Designing a minibinder for a bacterial CULT domain-containing protein

Target: MFLYISHHSNQIQNKTDFLRETSKEQEKVVDEEEVIVCRNCKSVITTLDKVISQNGKHIHFFVNPLGIIFEIGCFLSAKGCVETGDSTLEYTWFPGYEWRISTCSSCNLHLGWRYSSGAKSFYGLILERLLY

Starting binder, 65 residues: NFAEAFERELAKLKAKLEGATKEQKREYLMRLVKMFKGFDYSGATKEDIDDAFRQIREVREEIEQ

Here is the predicted structure of the unmutated complex.
């Protein structure tokens, strides 16, 4: 469907490509947002342009008491999610942010958590449960 | 499923509360809440999730009186 392309990054991307890019004429496909979908039902959850960093990085790893490792990507919004349950600071992975359970609005797959601190909010989504 | 997993862990917690000190009770509840945050909520109903939050609050209140 679409890919999150962290590899593009690109470390060695490169002066060569940059020099070509300075040509005056470029055609871009700027009208399409690359979508990120639920792995289970393929409903659109969010888009690549919603990727953000929280605490200096986009991807975070957390371990729960059962030893399960979550690889979490941070997103400014995720319109394909719905939140349930109370909002609470208890054992939050992002200090200062309350969390609520966030699931796919279409198939109810657990996709992560919405985090809120006053007027600020973001989604921490379990990346292996998305297709991008 | 979420509801079954939560009820099982809550029952284990409640069994540990008998004879425990207040500090031990807080530790047991903390462990439950950490597990709860990381449960798989796929397929869970809103009612099951709300009830789990309510039960956690009730246990906390009982511990702290």

Every structure here, and every gain, loss or tie in binding, is computed rather than measured.

Problem. In the starting binder, our first baseline, Met30 rests on target Tyr91, Tyr41 on target Ile101 and His110, and Ile49 on target Thr84 and Ile101. Do the mutations M30T, Y41S and I49M impair predicted binding?

Solution. Yes, severely, and no reliable complex emerges. Threonine and serine are much shorter than the residues they replace, so lost nonpolar surface is a plausible cause.

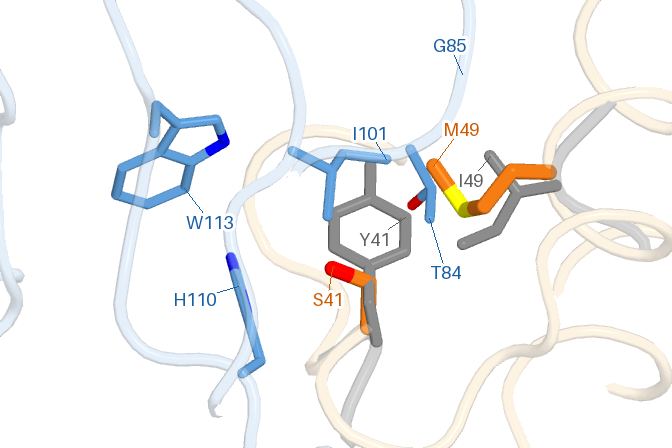
Y41S and I49M laid onto the earlier pose near target Thr84, Ile101 and His110, with old side chains gray, new ones orange and target residues blue. The close-ups each come from a single predicted structure, whose polar contacts are dashed; the text goes by what most predictions agree on, which may be fewer bonds.

Problem. Binder Lys34 touches target Pro65 and Tyr91, Met35 touches target Leu66, and Tyr41 meets target Ile101 and His110. Will K34E, M35L and Y41F let the binder engage more strongly?

Solution. Yes, the prediction improves, and this variant becomes the baseline. Glu34 and Phe41 keep their partners, Phe41 adds a backbone hydrogen bond to target His110, and Leu35 also reaches target Pro65, though binder Val33 loses target Tyr91. Leucine and phenylalanine probably suit these nonpolar patches, but the credit cannot be divided.

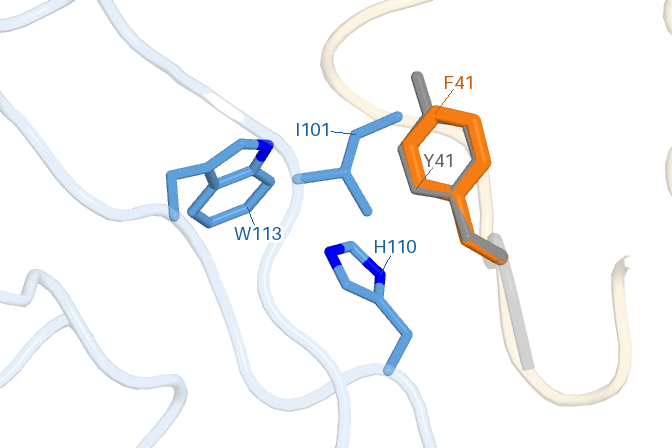
Y41F beside target Ile101, His110 and Trp113.

Problem. Binder Lys37 lies among target Tyr91, Trp93, Trp99 and Trp113, hydrogen bonding to target Tyr115 and, through its backbone, Trp113. Leu35 covers target Pro65 and Leu66, while Ser42 touches target Leu109 and hydrogen bonds to the His110 backbone. What is the effect of L35M, K37F and S42A?

Solution. Very unfavourable: predicted binding collapses, with no dependable pose. Aromatic rings attract a lysine's positive charge, which phenylalanine lacks, and alanine has no hydroxyl to offer. Either loss could matter.

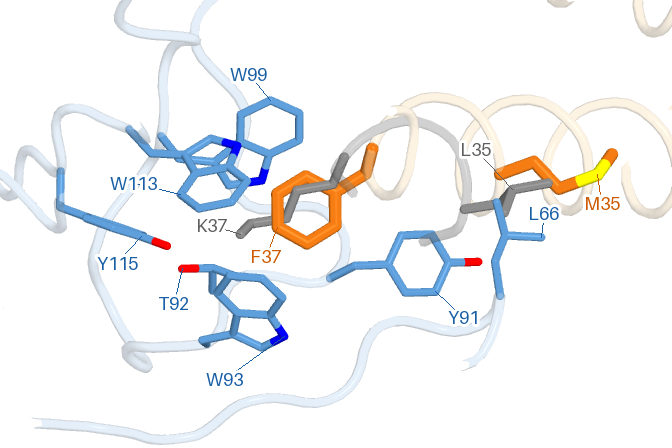
K37F and L35M with target Leu66, Tyr91, Trp93, Trp99, Trp113 and Tyr115.

Problem. Binder Phe36 leans on target Trp99, Asp40 forms a salt bridge with target Arg129, and Asp50 grazes target Gly85. Would you keep a variant with F36P, D40E and D50E?

Solution. Drop it; predicted binding is far worse and its placement uncertain. Both acids keep their charge, so suspicion falls on proline, which could distort the second helix right beside binder Lys37.

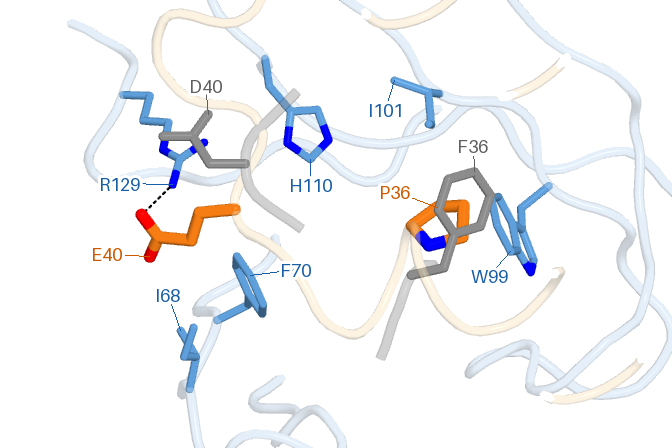
D40E and F36P near target Trp99, Ile101 and Arg129.

Problem. Binder Ala3 has no lasting target contact, Val33 touches target Glu90, and Phe53 covers target Gly85, Asp86, Trp99 and Ile101. Can A3V, V33I and F53R out-bind the baseline?

Solution. Yes, in the model they can, and all are carried forward. Arg53 trades ring packing for a hydrogen bond to the target Asp86 backbone, and Ile33 extends to target Tyr91. Binder Met30 gains a backbone hydrogen bond to that tyrosine, and Lys37 reaches target Thr92. Positive charge beside an acidic loop may help, as may isoleucine's extra reach.

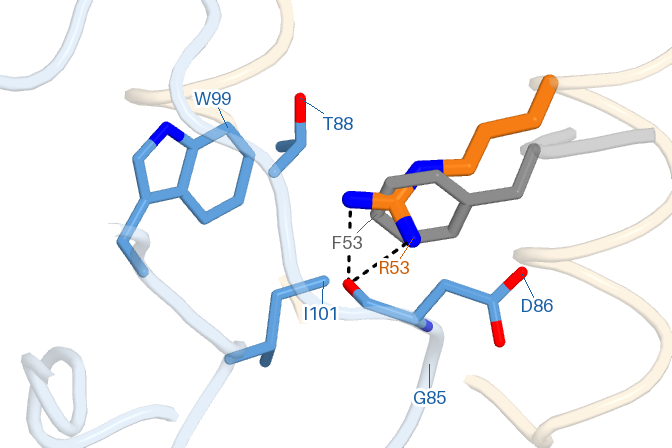
F53R near target Gly85, Asp86, Trp99 and Ile101.

Problem. Binder Met30 contacts target Tyr91, Arg53 bonds to the target Asp86 backbone, and Arg57 currently has no regular partner. Do M30F, R53W and R57H impair binding?

Solution. Yes, heavily, by prediction. Yet Phe30 meets target Glu90 and Tyr91, Trp53 covers target Gly85, Asp86, Thr88 and Trp99, and His57 hydrogen bonds to target Asp86. The hydrogen bonds from positions 30 and 53 disappear, but the contacts hardly explain so large a fall.

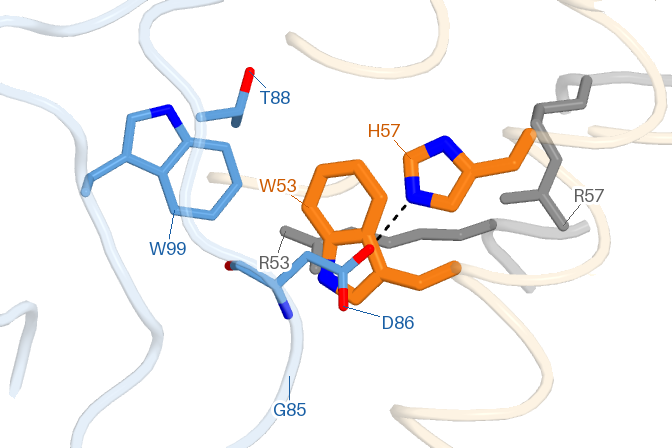
R53W and R57H beside target Gly85, Asp86, Thr88 and Trp99.

Problem. Binder Gln24 sits outside the interface, while Met30 and Arg53 still hold target Tyr91 and Asp86. Will Q24E, M30F and R53W strengthen binding?

Solution. No, it is predicted to be much weaker. Trp53 settles as before and Phe30 touches only target Tyr91. Binder Phe41 loses its hydrogen bond to target His110, and Lys37 again loses target Thr92. The larger rings may shift the binder slightly in this sequence.

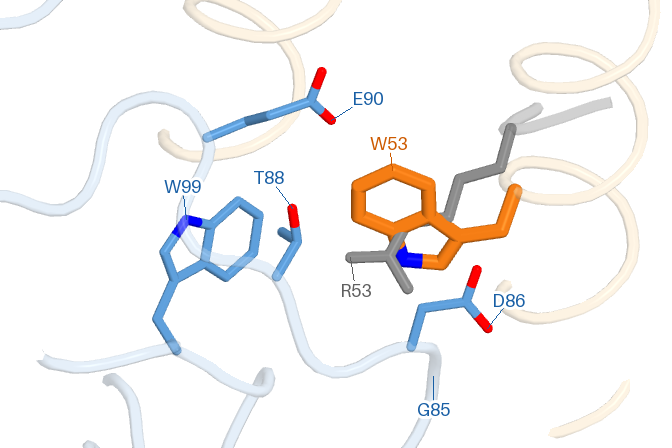
R53W near target Asp86, Thr88, Glu90 and Trp99.

Problem. Binder Glu34 meets target Pro65 and Tyr91, Leu35 meets target Pro65 and Leu66, and Ser42 bonds to the target His110 backbone. How do E34M, L35F and S42N affect binding?

Solution. Predicted binding suffers badly, and the binder finds no convincing position. Phenylalanine may crowd the target's Pro65 loop, or asparagine may not fit where serine bonds.

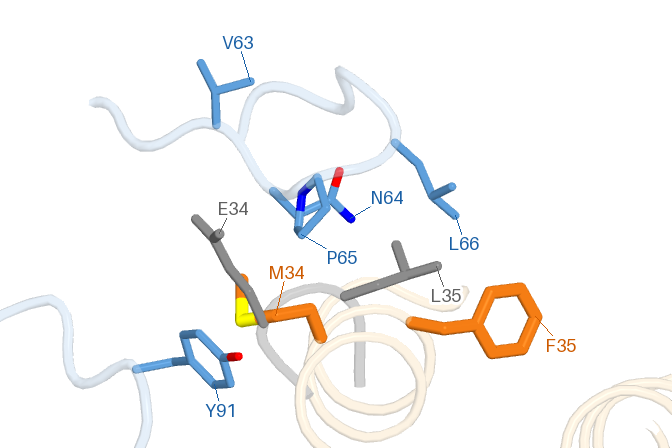
E34M and L35F beside target Pro65, Leu66 and Tyr91.

Problem. Binder Glu9 brushes target Leu66, Phe36 touches target Trp99, and Arg60 pairs with target Glu90. Would you keep E9P, F36Y and R60H?

Solution. Drop them; the prediction is far poorer and the pose unreliable. Proline may break the first helix, tyrosine adds a polar group to a nonpolar contact, and short, mostly neutral histidine is unlikely to sustain the salt bridge.

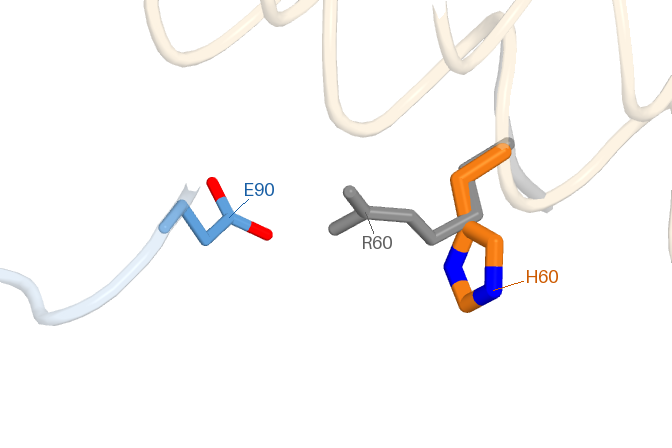
R60H laid onto the earlier pose near target Glu90.

Problem. The backbones of binder Phe39 and Ala44 hydrogen bond to target His110 and Asn108 respectively, and Arg53 bonds to the target Asp86 backbone. Can F39N, A44Y and R53K beat the baseline?

Solution. No, they fall far short in the model, which cannot place the binder with confidence. Backbone bonds depend on loop shape, which such different side chains at 39 and 44 may disturb.

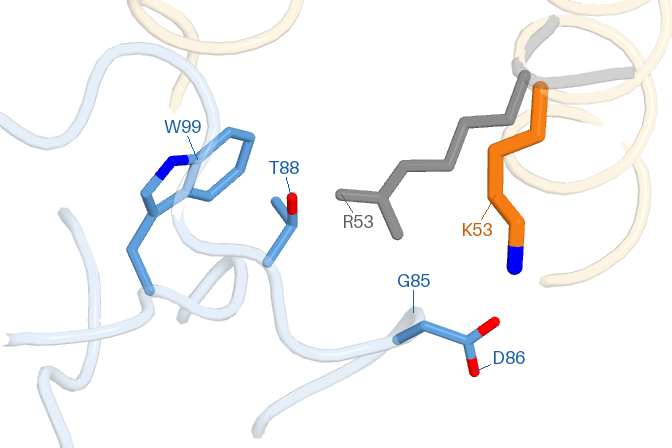
R53K laid onto the earlier pose near target Gly85, Asp86, Thr88 and Trp99.

Problem. Binder Glu34 touches target Pro65 and Tyr91, Lys37 occupies the target's aromatic pocket, and Phe41 meets target Ile101 and His110. Do E34L, K37M and F41L impair binding?

Solution. Yes, the computed loss is large, and no trustworthy complex forms. Methionine resembles lysine in shape but lacks its charged amine, suggesting that filling the pocket is not enough. Losing the ring at 41 could also contribute.

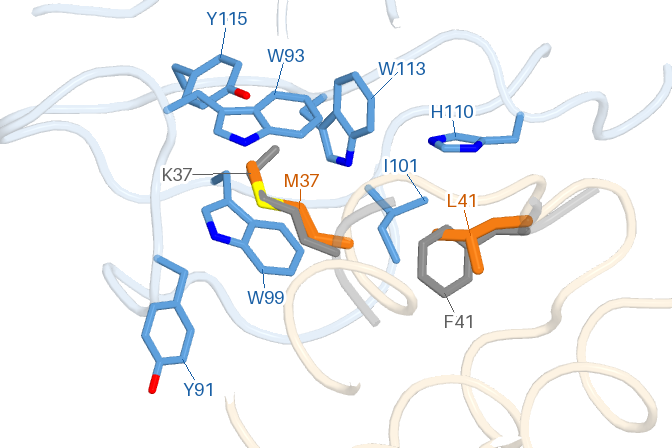
K37M and F41L among target Trp93, Trp99, Ile101, His110, Trp113 and Tyr115.

Problem. Binder Arg31 skims target Pro65, Phe36 rests on target Trp99, and Gly38 lightly touches target Asn64, Phe70 and Trp113. Will R31N, F36M and G38L tighten binding?

Solution. No, expected binding drops sharply and the pose is unresolved. Glycine probably lets the helix approach the target closely, leaving no room for leucine.

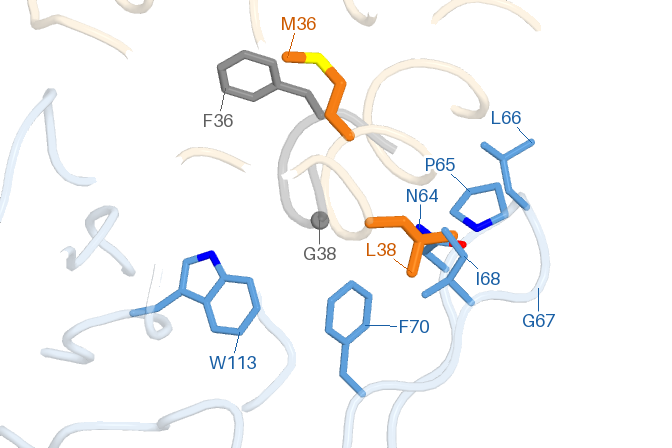
G38L and F36M laid onto the earlier pose near target Asn64, Phe70 and Trp113.

Problem. Binder Leu32 has no persistent target contact, Met30 lies against target Tyr91, and Arg53 bonds to target Asp86. What is the effect of M30F, L32F and R53W?

Solution. Favourable: predicted binding improves, giving a new baseline. Phe30 meets target Glu90 and Tyr91, and Trp53 spans target Gly85, Asp86, Thr88 and Trp99. Binder Arg31 gains a hydrogen bond to target Tyr91, Phe36 shifts from target Trp99 to Ile101, and Ile33 and Leu35 lose some contact.

M30F and R53W fared badly in earlier company, which points to Phe32. It stays off the interface, so it may adjust the binder's own packing to accommodate the rings, though it was never tested alone.

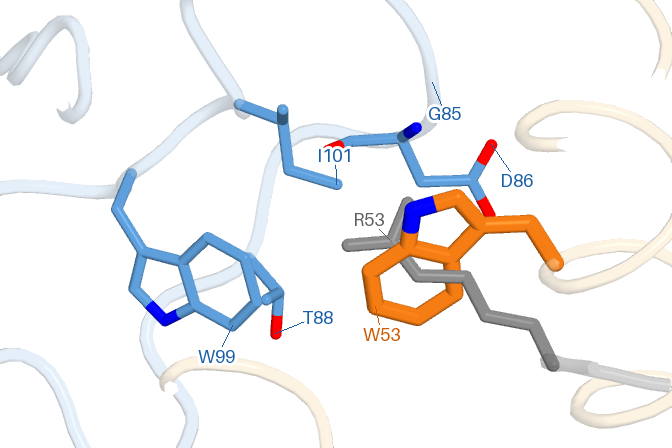
R53W against target Gly85, Asp86, Thr88, Trp99 and Ile101.

Problem. Binder Glu4 and Asp48 lie clear of the target, while Arg57 now forms a salt bridge with target Asp86. Would you keep E4A, D48E and R57H?

Solution. Either way; predicted binding hardly shifts, so the baseline stays. His57 hydrogen bonds to target Asp86, perhaps replacing the salt bridge adequately. Binder Ala44 regains its bond to target Asn108, while Arg31 loses its bond to target Tyr91.

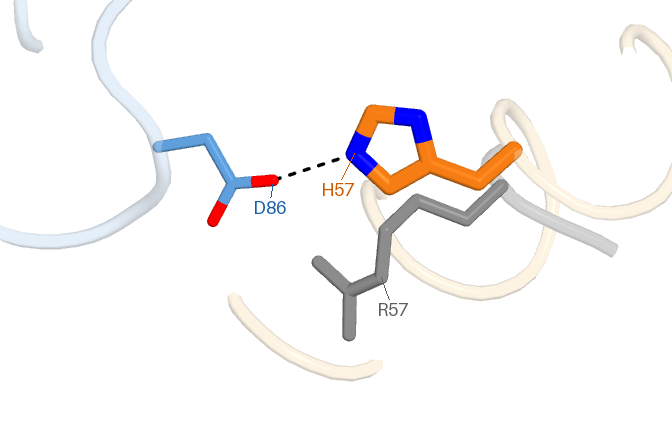
R57H beside target Asp86.

Problem. Binder Leu35 touches target Leu66, Lys37 bonds to target Tyr115 within the aromatic pocket, and Phe41 meets target Ile101 and His110. Can L35M, K37Q and F41Y out-bind the baseline?

Solution. No, they are predicted to bind far worse. Met35 and Tyr41, both starting residues, keep the existing contacts. Gln37 still sits among the target's tryptophans and bonds to the target Tyr91 backbone, but loses Tyr115. Its missing positive charge is the likeliest cause.

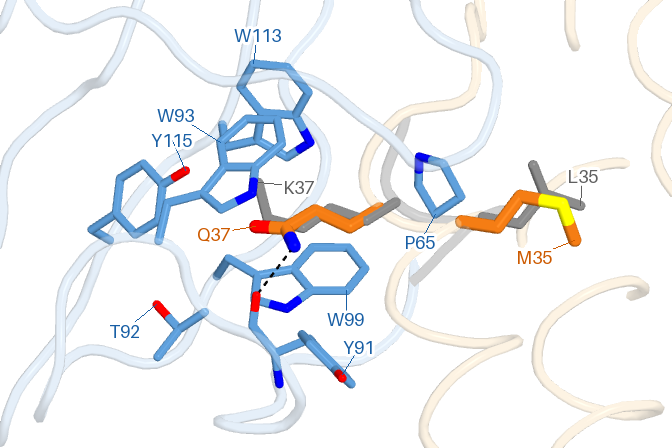
K37Q and L35M with target Pro65, Tyr91, Trp93, Trp99, Trp113 and Tyr115.

Problem. Binder Gln24 and Asp48 have no stable target partners, and Arg57 pairs with target Asp86. Do Q24E, D48E and R57H impair binding?

Solution. No; predicted binding is left about the same, and the baseline stands. His57 again bonds to target Asp86, and binder Phe36 and Ala44 recover target Trp99 and Asn108. Q24E and R57H look tolerable here, so they are doubtful explanations for the earlier losses.

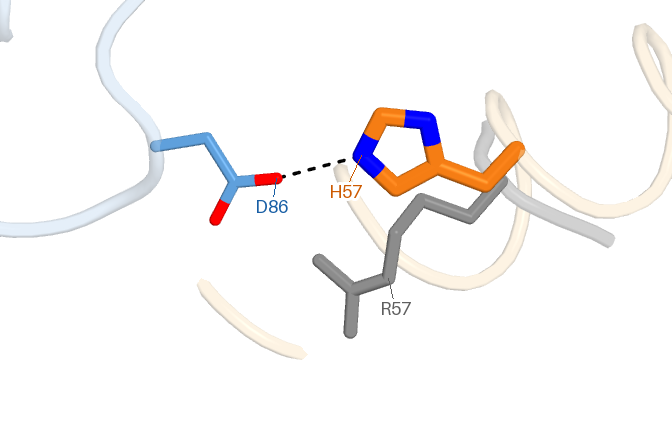
R57H next to target Asp86.

Problem. Binder Ser42 and Gly43 hydrogen bond to the backbones of target His110 and Asn108 respectively, and Trp53 covers target Gly85, Asp86, Thr88 and Trp99. Will S42N, G43L and W53Y strengthen binding?

Solution. No, modelled binding is much weaker, without a credible pose. The loop may need small residues to lie along the target's backbone, and tyrosine offers less surface than tryptophan.

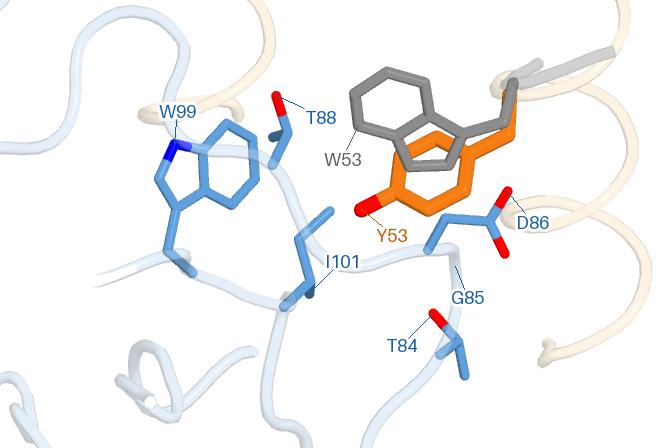
W53Y near target Gly85, Asp86, Thr88 and Trp99.

The best design is therefore the variant that added M30F, L32F and R53W, and it also carries A3V, V33I, K34E, M35L and Y41F. It is predicted to bind far better than the start, with a confidently modelled interface.

Final binder: NFVEAFERELAKLKAKLEGATKEQKREYLFRFIELFKGFDFSGATKEDIDDAWRQIREVREEIEQ

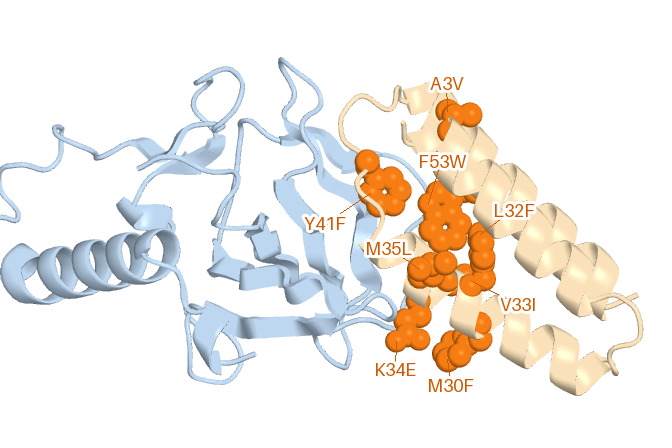
The final complex, with the target pale blue, the binder pale orange and side chains that differ from the start as orange spheres.

For this target, the predictions favor a lysine at binder position 37, placed in the pocket of target Tyr91, Trp93, Trp99 and Trp113 and bonded to Tyr115. Around it they favor nonpolar side chains: binder Phe30 on target Tyr91, Leu35 on target Leu66, and Phe36, Phe41 and Ile49 around target Ile101. Binder Trp53 suits the target's Gly85 to Thr88 stretch, but it and Phe30 improved predictions only alongside Phe32.

They also favor keeping Gly38, Ser42 and Gly43 small, so that the binder's loop can hydrogen bond along target Asn108 to His110. Charge pairs complete the interface: binder Asp40 with target Arg129, Arg60 with target Glu90, and Arg57, or a hydrogen-bonding histidine, with target Asp86. The changes to avoid appear to be neutral residues at 37, smaller residues in place of the rings at 36 and 41, bulkier residues in the loop and prolines within helices. Since mutations always came in groups, each of these preferences is an inference.